Tuning a minibinder against a VapC family toxin

One phenylalanine stood out on the target, a type II toxin-antitoxin system VapC family toxin from the DPANN group. Side chains from a loop and from helices 1 and 4 of a 93-residue minibinder all gathered around it. Every structure and binding effect described here was computed, and none was measured.

Target sequence: MGYLIDTSILIEIENNNHRIIEEIEKLRHSAETNLFISIFNFCEIYYGAINKNEKNKSKTVERLNEYDLLNTTQKTGKIFCELLCELKKAGKLIPYFDLFIAAIAVENNLTLITGDNHFRNISRLHQVILTI

Starting binder: MKIDKKDPHFFAIMGMLSFLMAVDPKYKEKYKKVKNDEDKLVEAAEEFLKDQGVDPSDRFAVQFALAMAFDKAFGDKGNSREVVKEMIKAIES

Backbone model:
Amino acid sequence: MGYLIDTSILIEIENNNHRIIEEIEKLRHSAETNLFISIFNFCEIYYGAINKNEKNKSKTVERLNEYDLLNTTQKTGKIFCELLCELKKAGKLIPYFDLFIAAIAVENNLTLITGDNHFRNISRLHQVILTI
Amino acid sequence: MKIDKKDPHFFAIMGMLSFLMAVDPKYKEKYKKVKNDEDKLVEAAEEFLKDQGVDPSDRFAVQFALAMAFDKAFGDKGNSREVVKEMIKAIES
Repeated sequence: MGYLIDTSILIEIENNNHRIIEEIEKLRHSAETNLFISIFNFCEIYYGAINKNEKNKSKTVERLNEYDLLNTTQKTGKIFCELLCELKKAGKLIPYFDLFIAAIAVENNLTLITGDNHFRNISRLHQVILTI
Repeated sequence: MKIDKKDPHFFAIMGMLSFLMAVDPKYKEKYKKVKNDEDKLVEAAEEFLKDQGVDPSDRFAVQFALAMAFDKAFGDKGNSREVVKEMIKAIES
């Protein structure tokens, strides 16, 4: 069992949002529960740190390295196409990076923790939506 | 034809484009010159996308093309820490 943490939640953790941190600890129950991020989540936080010219860019990278990072695979691409077809038929398309993140979570049997409601249309995706 | 700066994934898009430009023989010198100037970096990224046949204003096409380019660049590694090291090295060089 494990969780994939979306960028919206990562930002709240980096900003020391105590309510969000407590919610994640409740979901986790154990320090052995793995927390993951995708390559897309990493790029967003890392570039954001560079763009803001943050004093502690190296500490931001160190904190991100505490998560297990998942890249896309060929299986991710197959799942992405399956989900895309389902969402197109339902008229409920979401941004492609979000759909890739969902595909990574489905591929790895992870629960996505996110602040965005648009993931709710993906029935194959286990998810926890937190109010930000 | 402009990258949508209001895209919720704008920073992910720019991070991935920065890496791809930094390792591209045609763009790496331009990237080094503009990487600290946000407006010029965005312009370089738009040119890079157009050279790849991708309309920078089509956020779905951009996001798909970037995911495919990253899969091609790192798909057979398997060690996520090495992927991060290579990205940081290229972007900050």

That phenylalanine was target F97, surrounded by binder H9, A12, I13, M16, Q63 and L66. Binder helix 1 also met target E44 and Y47, helix 4 covered target F40, F80, Y96 and F100, and helix 5 lay along target F42, Y46 and L69. Each design made one replacement in the parent sequence, meaning the best sequence up to that point, and was compared with it.

1. Q63R, in binder helix 4, was predicted to bind far more weakly. The glutamine had rested against target F97 and hydrogen-bonded to the backbone of Y96 and F97, whereas the arginine design could not be placed reliably on the target. A longer, charged side chain probably could not reproduce the geometry of the neutral amide.

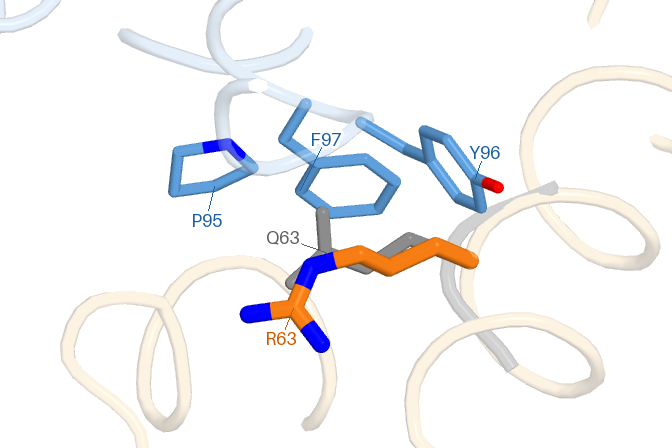
Binder Q63R with target P95, Y96 and F97, showing the old side chain in gray, the new one in orange and target residues in blue. The close-ups each come from a single predicted structure, whose polar contacts are dashed; the text counts only contacts that most of the models share.

2. A67L, a turn further along helix 4, ranked far worse. The alanine methyl had been tucked against target F40 and F100. With leucine there was no trustworthy model of the complex, but a likely explanation is that the space beside those rings was too small for it.

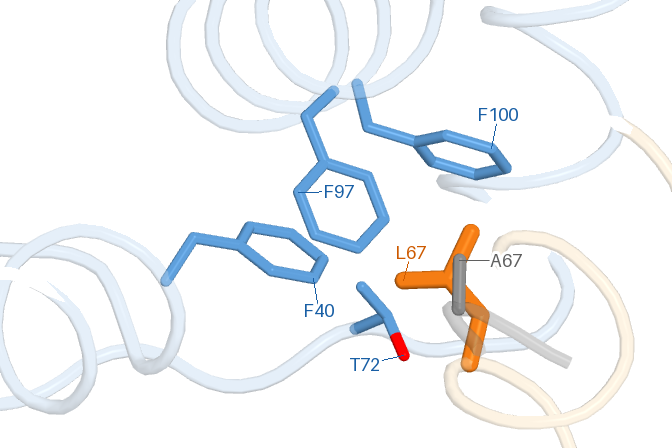
Binder A67L beside target F40, T72, F97 and F100.

3. F11G, in helix 1, was expected to be a stronger binder, and it became the parent sequence. The phenylalanine had lain against target E44, Y47 and G48, while glycine only grazed C43, E44 and Y47. Binder H9 also lost its packing against target D98, as did binder L41 against target Y47. A gain despite reduced contact suggests that the ring had been crowding this part of the interface.

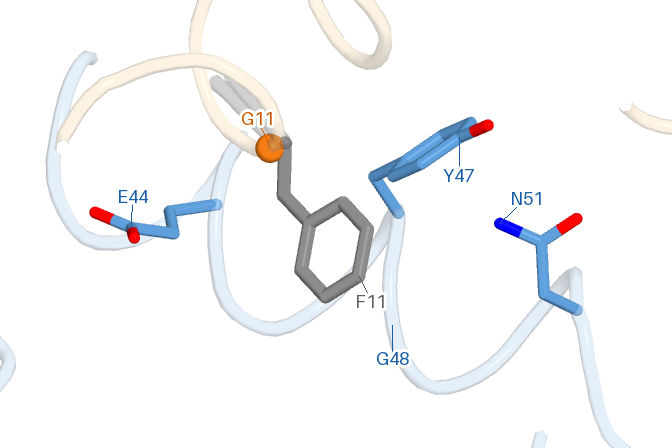
Binder F11G with target E44, Y47, G48 and N51.

4. F74L, in helix 4, ranked worse than the new parent sequence. The phenylalanine had only brushed target N71, and leucine made similarly faint contact with I39 and N71. Elsewhere, binder M87 lost its contact with target C43. The local contacts explained little, though the ring may have helped position the neighboring binder helix.

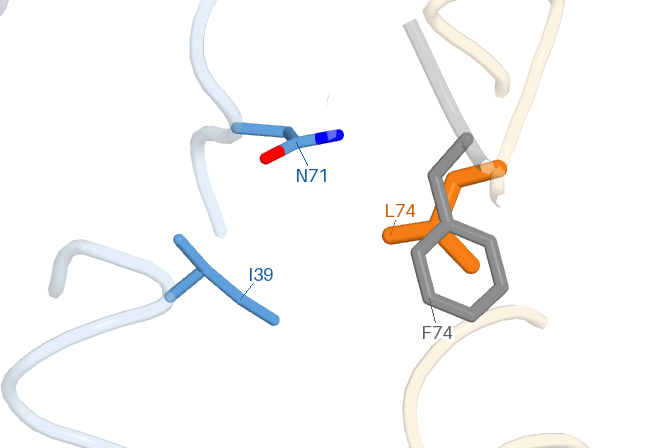
Binder F74L near target I39 and N71.

5. F10Y, in helix 1, was predicted to destabilize the complex greatly. Both rings leaned on target Y47, but the contact between binder M87 and target C43 disappeared. The added hydroxyl may have been hard to accommodate, although the contacts did not account for so large a penalty.

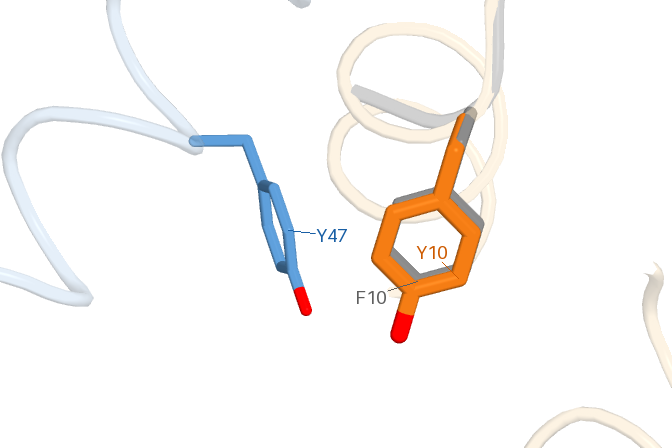
Binder F10Y and target Y47.

6. A12S, also in helix 1, was expected to be a much weaker binder. Alanine had nestled against target E44 and F97. Serine kept the F97 contact and formed hydrogen bonds to E44 and the backbone of F40. A hydroxyl must shed water to enter an interface, and here the new bonds may not have repaid that cost or the extra bulk.

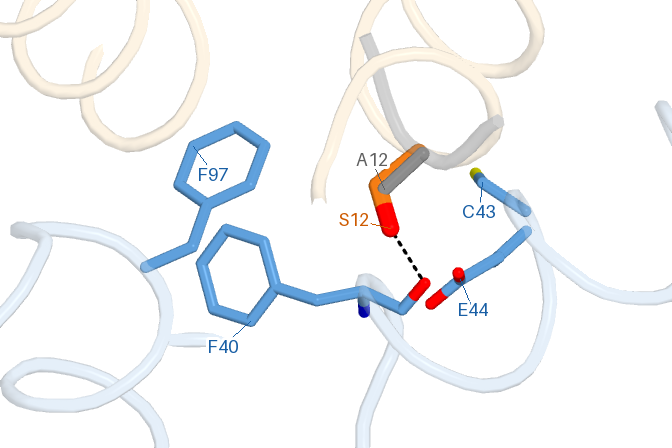
Binder A12S among target F40, C43, E44 and F97.

7. F10A ranked far below the parent sequence. The replacement removed the binder ring that had rested on target Y47, and no dependable binding arrangement emerged. A methyl group was presumably too small to take over the ring's packing, whether against the target or within the binder.

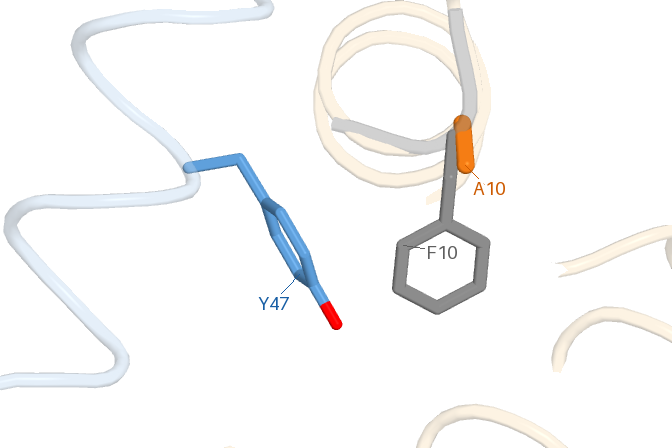
Binder F10A beside target Y47.

8. F10V was predicted to bind much more weakly. In place of the phenylalanine's contact with target Y47, there was again only an uncertain model. Valine is hydrophobic, but it is short, branched near the backbone and less suited to helices. Together with tyrosine and alanine, it suggested that this position needed the shape of an unmodified phenyl ring.

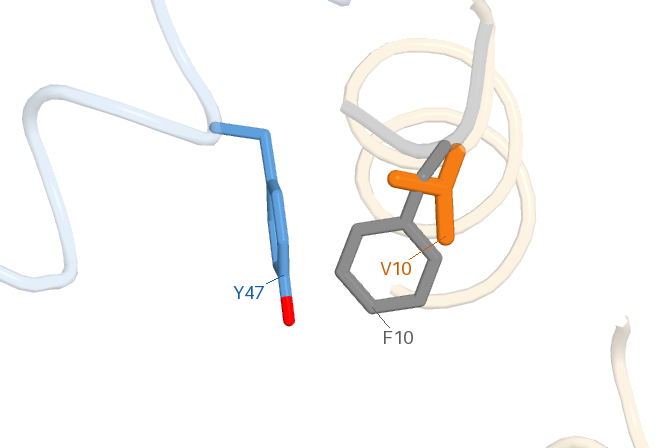
Binder F10V with target Y47.

9. A12E was predicted to destabilize the complex severely. Alanine had fitted against target E44 and F97, while the glutamate design had no convincing placement. Glutamate would bring both bulk and a negative charge close to the acidic E44. As with serine, the likely lesson was that this spot suited a small, nonpolar side chain.

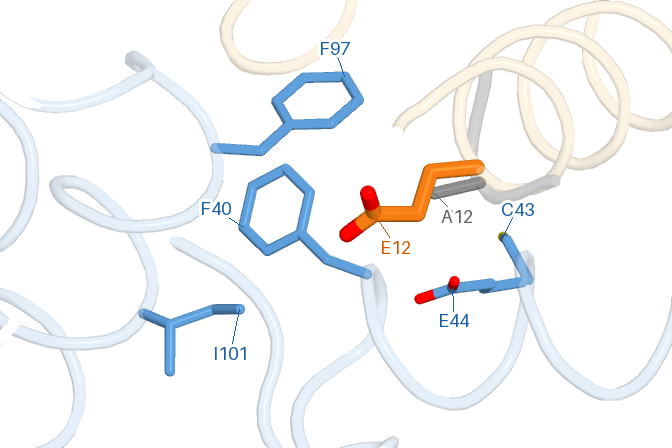
Binder A12E with target F40, C43, E44, F97 and I101.

10. F74E ranked much worse. The phenylalanine's glancing contact with target N71 gave way to no consistent target contact, and binder M87 again came away from target C43. Since glutamate cost more than leucine had, position 74 may have served a hydrophobic role within the binder itself.

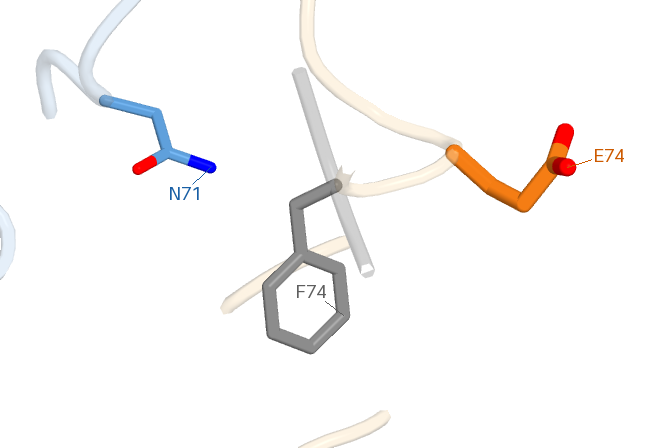
Binder F74E and target N71.

11. G11S was expected to be a weaker binder than the parent sequence. Serine pressed against target E44 and Y47, which glycine had only skimmed, and binder M87 lost its contact with target C43. Even a small side chain here seemed to hinder the seating of helix 1.

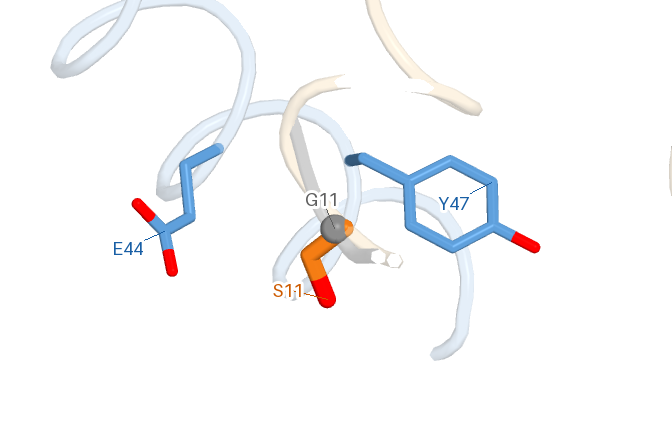
Binder G11S next to target E44 and Y47.

12. G11P was predicted to bind far more weakly. Proline sat against target E44, without glycine's light contacts to C43 and Y47, and binder V83 lost its packing with target L69. Its ring adds bulk and constrains the backbone, either of which could have shifted the helix. Glycine thus outranked phenylalanine, serine and proline, consistent with a need for clearance.

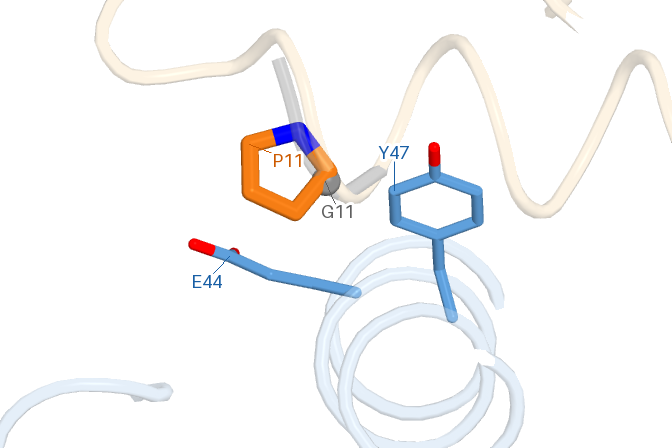
Binder G11P with target E44 and Y47.

13. F60N, in helix 4, was predicted to bind more tightly, and it joined F11G in the parent sequence. Phenylalanine had simply rested against target Y96. Asparagine kept that contact and added a hydrogen bond to the Y96 backbone, which binder Q63 also engaged. That bond plausibly outweighed the losses in helix 5, where binder V84 came off target L69 and binder I88 came off target F42.

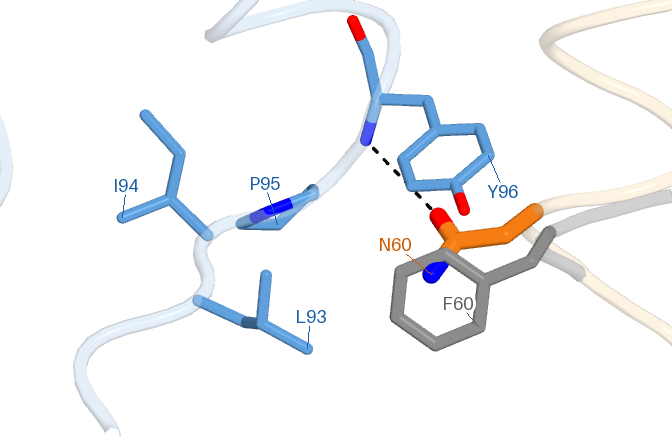
Binder F60N alongside target L93, I94, P95 and Y96.

14. D71I, in helix 4, ranked about level with the parent sequence and was not kept. Aspartate had made only marginal contact with target T72, T73 and Q74, and isoleucine settled against them. Binder F10 gained packing with target Y47, and the backbone of binder F74 gained a hydrogen bond to target N71. However, binder E92 came close to target E54, and repulsion between these acids may have offset the gains.

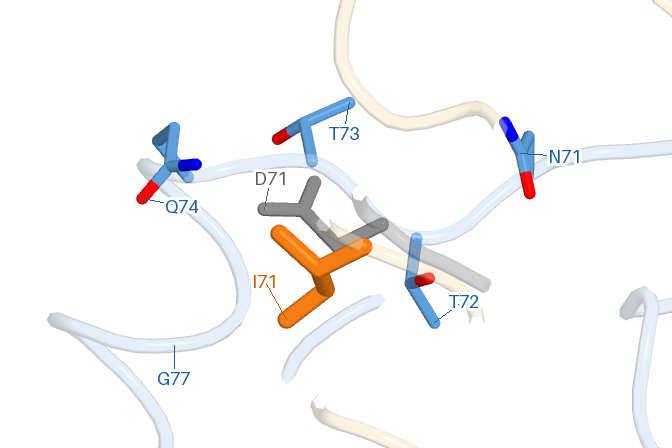
Binder D71I with target N71, T72, T73, Q74 and G77.

15. F64A, in helix 4, was predicted to destabilize the complex. The phenylalanine had bridged target F80, Y96 and F100, while alanine reached only Y96. Binder M68, M87 and E92 also lost packing with target F100, C43 and K57, respectively. New contacts from binder F19 to target F42, C43 and Y46 apparently did not make up for vacating the aromatic cluster.

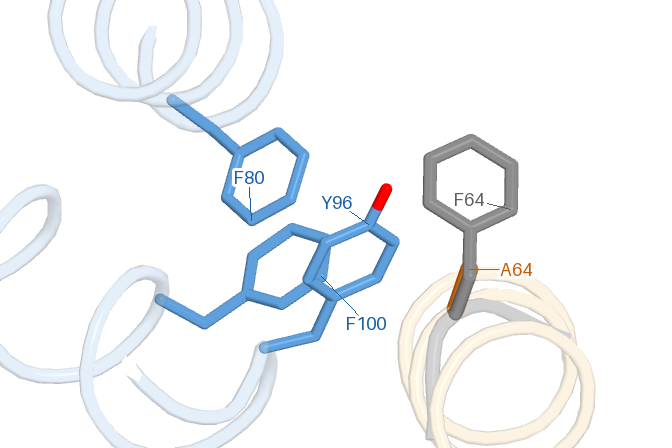
Binder F64A among target F80, Y96 and F100.

16. L41N, in helix 3, left predicted binding essentially unchanged, so the parent sequence stayed as it was. Leucine and asparagine each made only slight contact with target Y47. This peripheral position seemed to tolerate either a hydrophobic or a polar side chain of about this size.

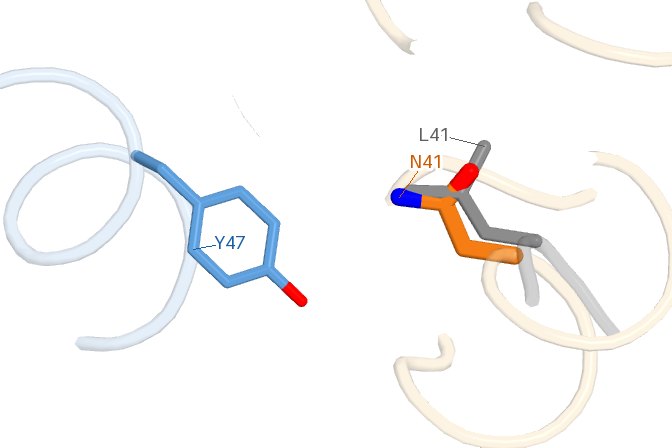
Binder L41N near target Y47.

17. N60M was expected to be a far weaker binder. Methionine still lay against target Y96 but lacked asparagine's hydrogen bond to its backbone, and added packing of binder F10 and E38 against target Y47 did not compensate. With both phenylalanine and methionine ranking below asparagine, the polar bond was the likeliest advantage at position 60.

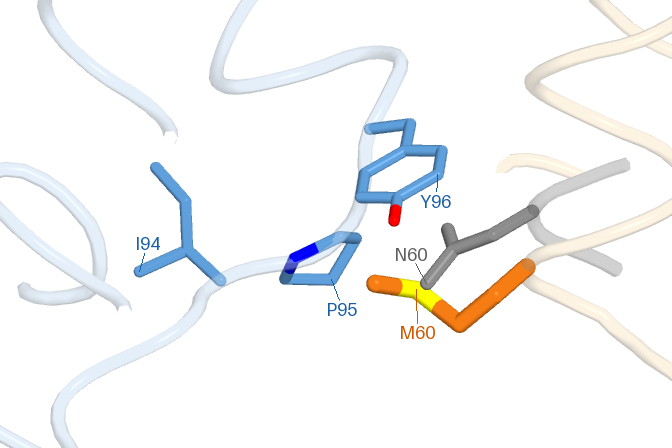
Binder N60M beside target I94, P95 and Y96.

The best design overall carried F11G/F60N. It ranked far better than the starting binder, and its interface was predicted with confidence.

Final binder: MKIDKKDPHFGAIMGMLSFLMAVDPKYKEKYKKVKNDEDKLVEAAEEFLKDQGVDPSDRNAVQFALAMAFDKAFGDKGNSREVVKEMIKAIES

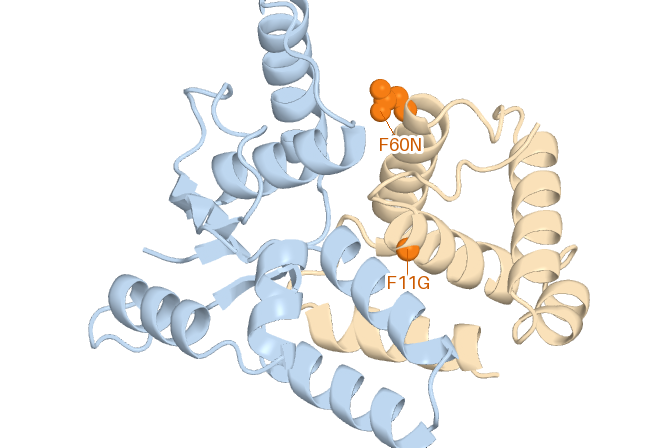
The whole final complex, with the target in pale blue, the binder in pale orange and the F11G/F60N replacements as orange spheres.

The predictions favored a close, mostly nonpolar fit around target F97, F40 and F100. Binder A12 and A67 did best left small, with I13, M16, L66 and M68 supplying nearby packing and the large ring of F64 spanning target F80, Y96 and F100. Along the backbone of target Y96 and F97, the preference was for neutral amides able to hydrogen-bond, namely binder N60 and Q63. Facing target E44 and Y47, it was for glycine at binder position 11, next to phenylalanine at 10.

In the final model, binder V83, V84, M87, I88 and I91 covered the hydrophobic surface around target F42, C43, Y46 and L69. Binder H9 hydrogen-bonded to target D98, binder E38 to target Y47, and binder E92 to target Y46 while also forming a salt bridge with target K57. None of these binder positions was varied, so their individual worth remained untested.

The predictions disfavored added bulk at binder positions 11, 12 and 67, polar groups at 12, loss of the amides at 60 and 63, and replacement of the phenylalanines at 10, 64 and 74, even where the ring had little contact with the target. They favored side chains matched to the available space and hydrogen-bonding partners over those that merely added contact.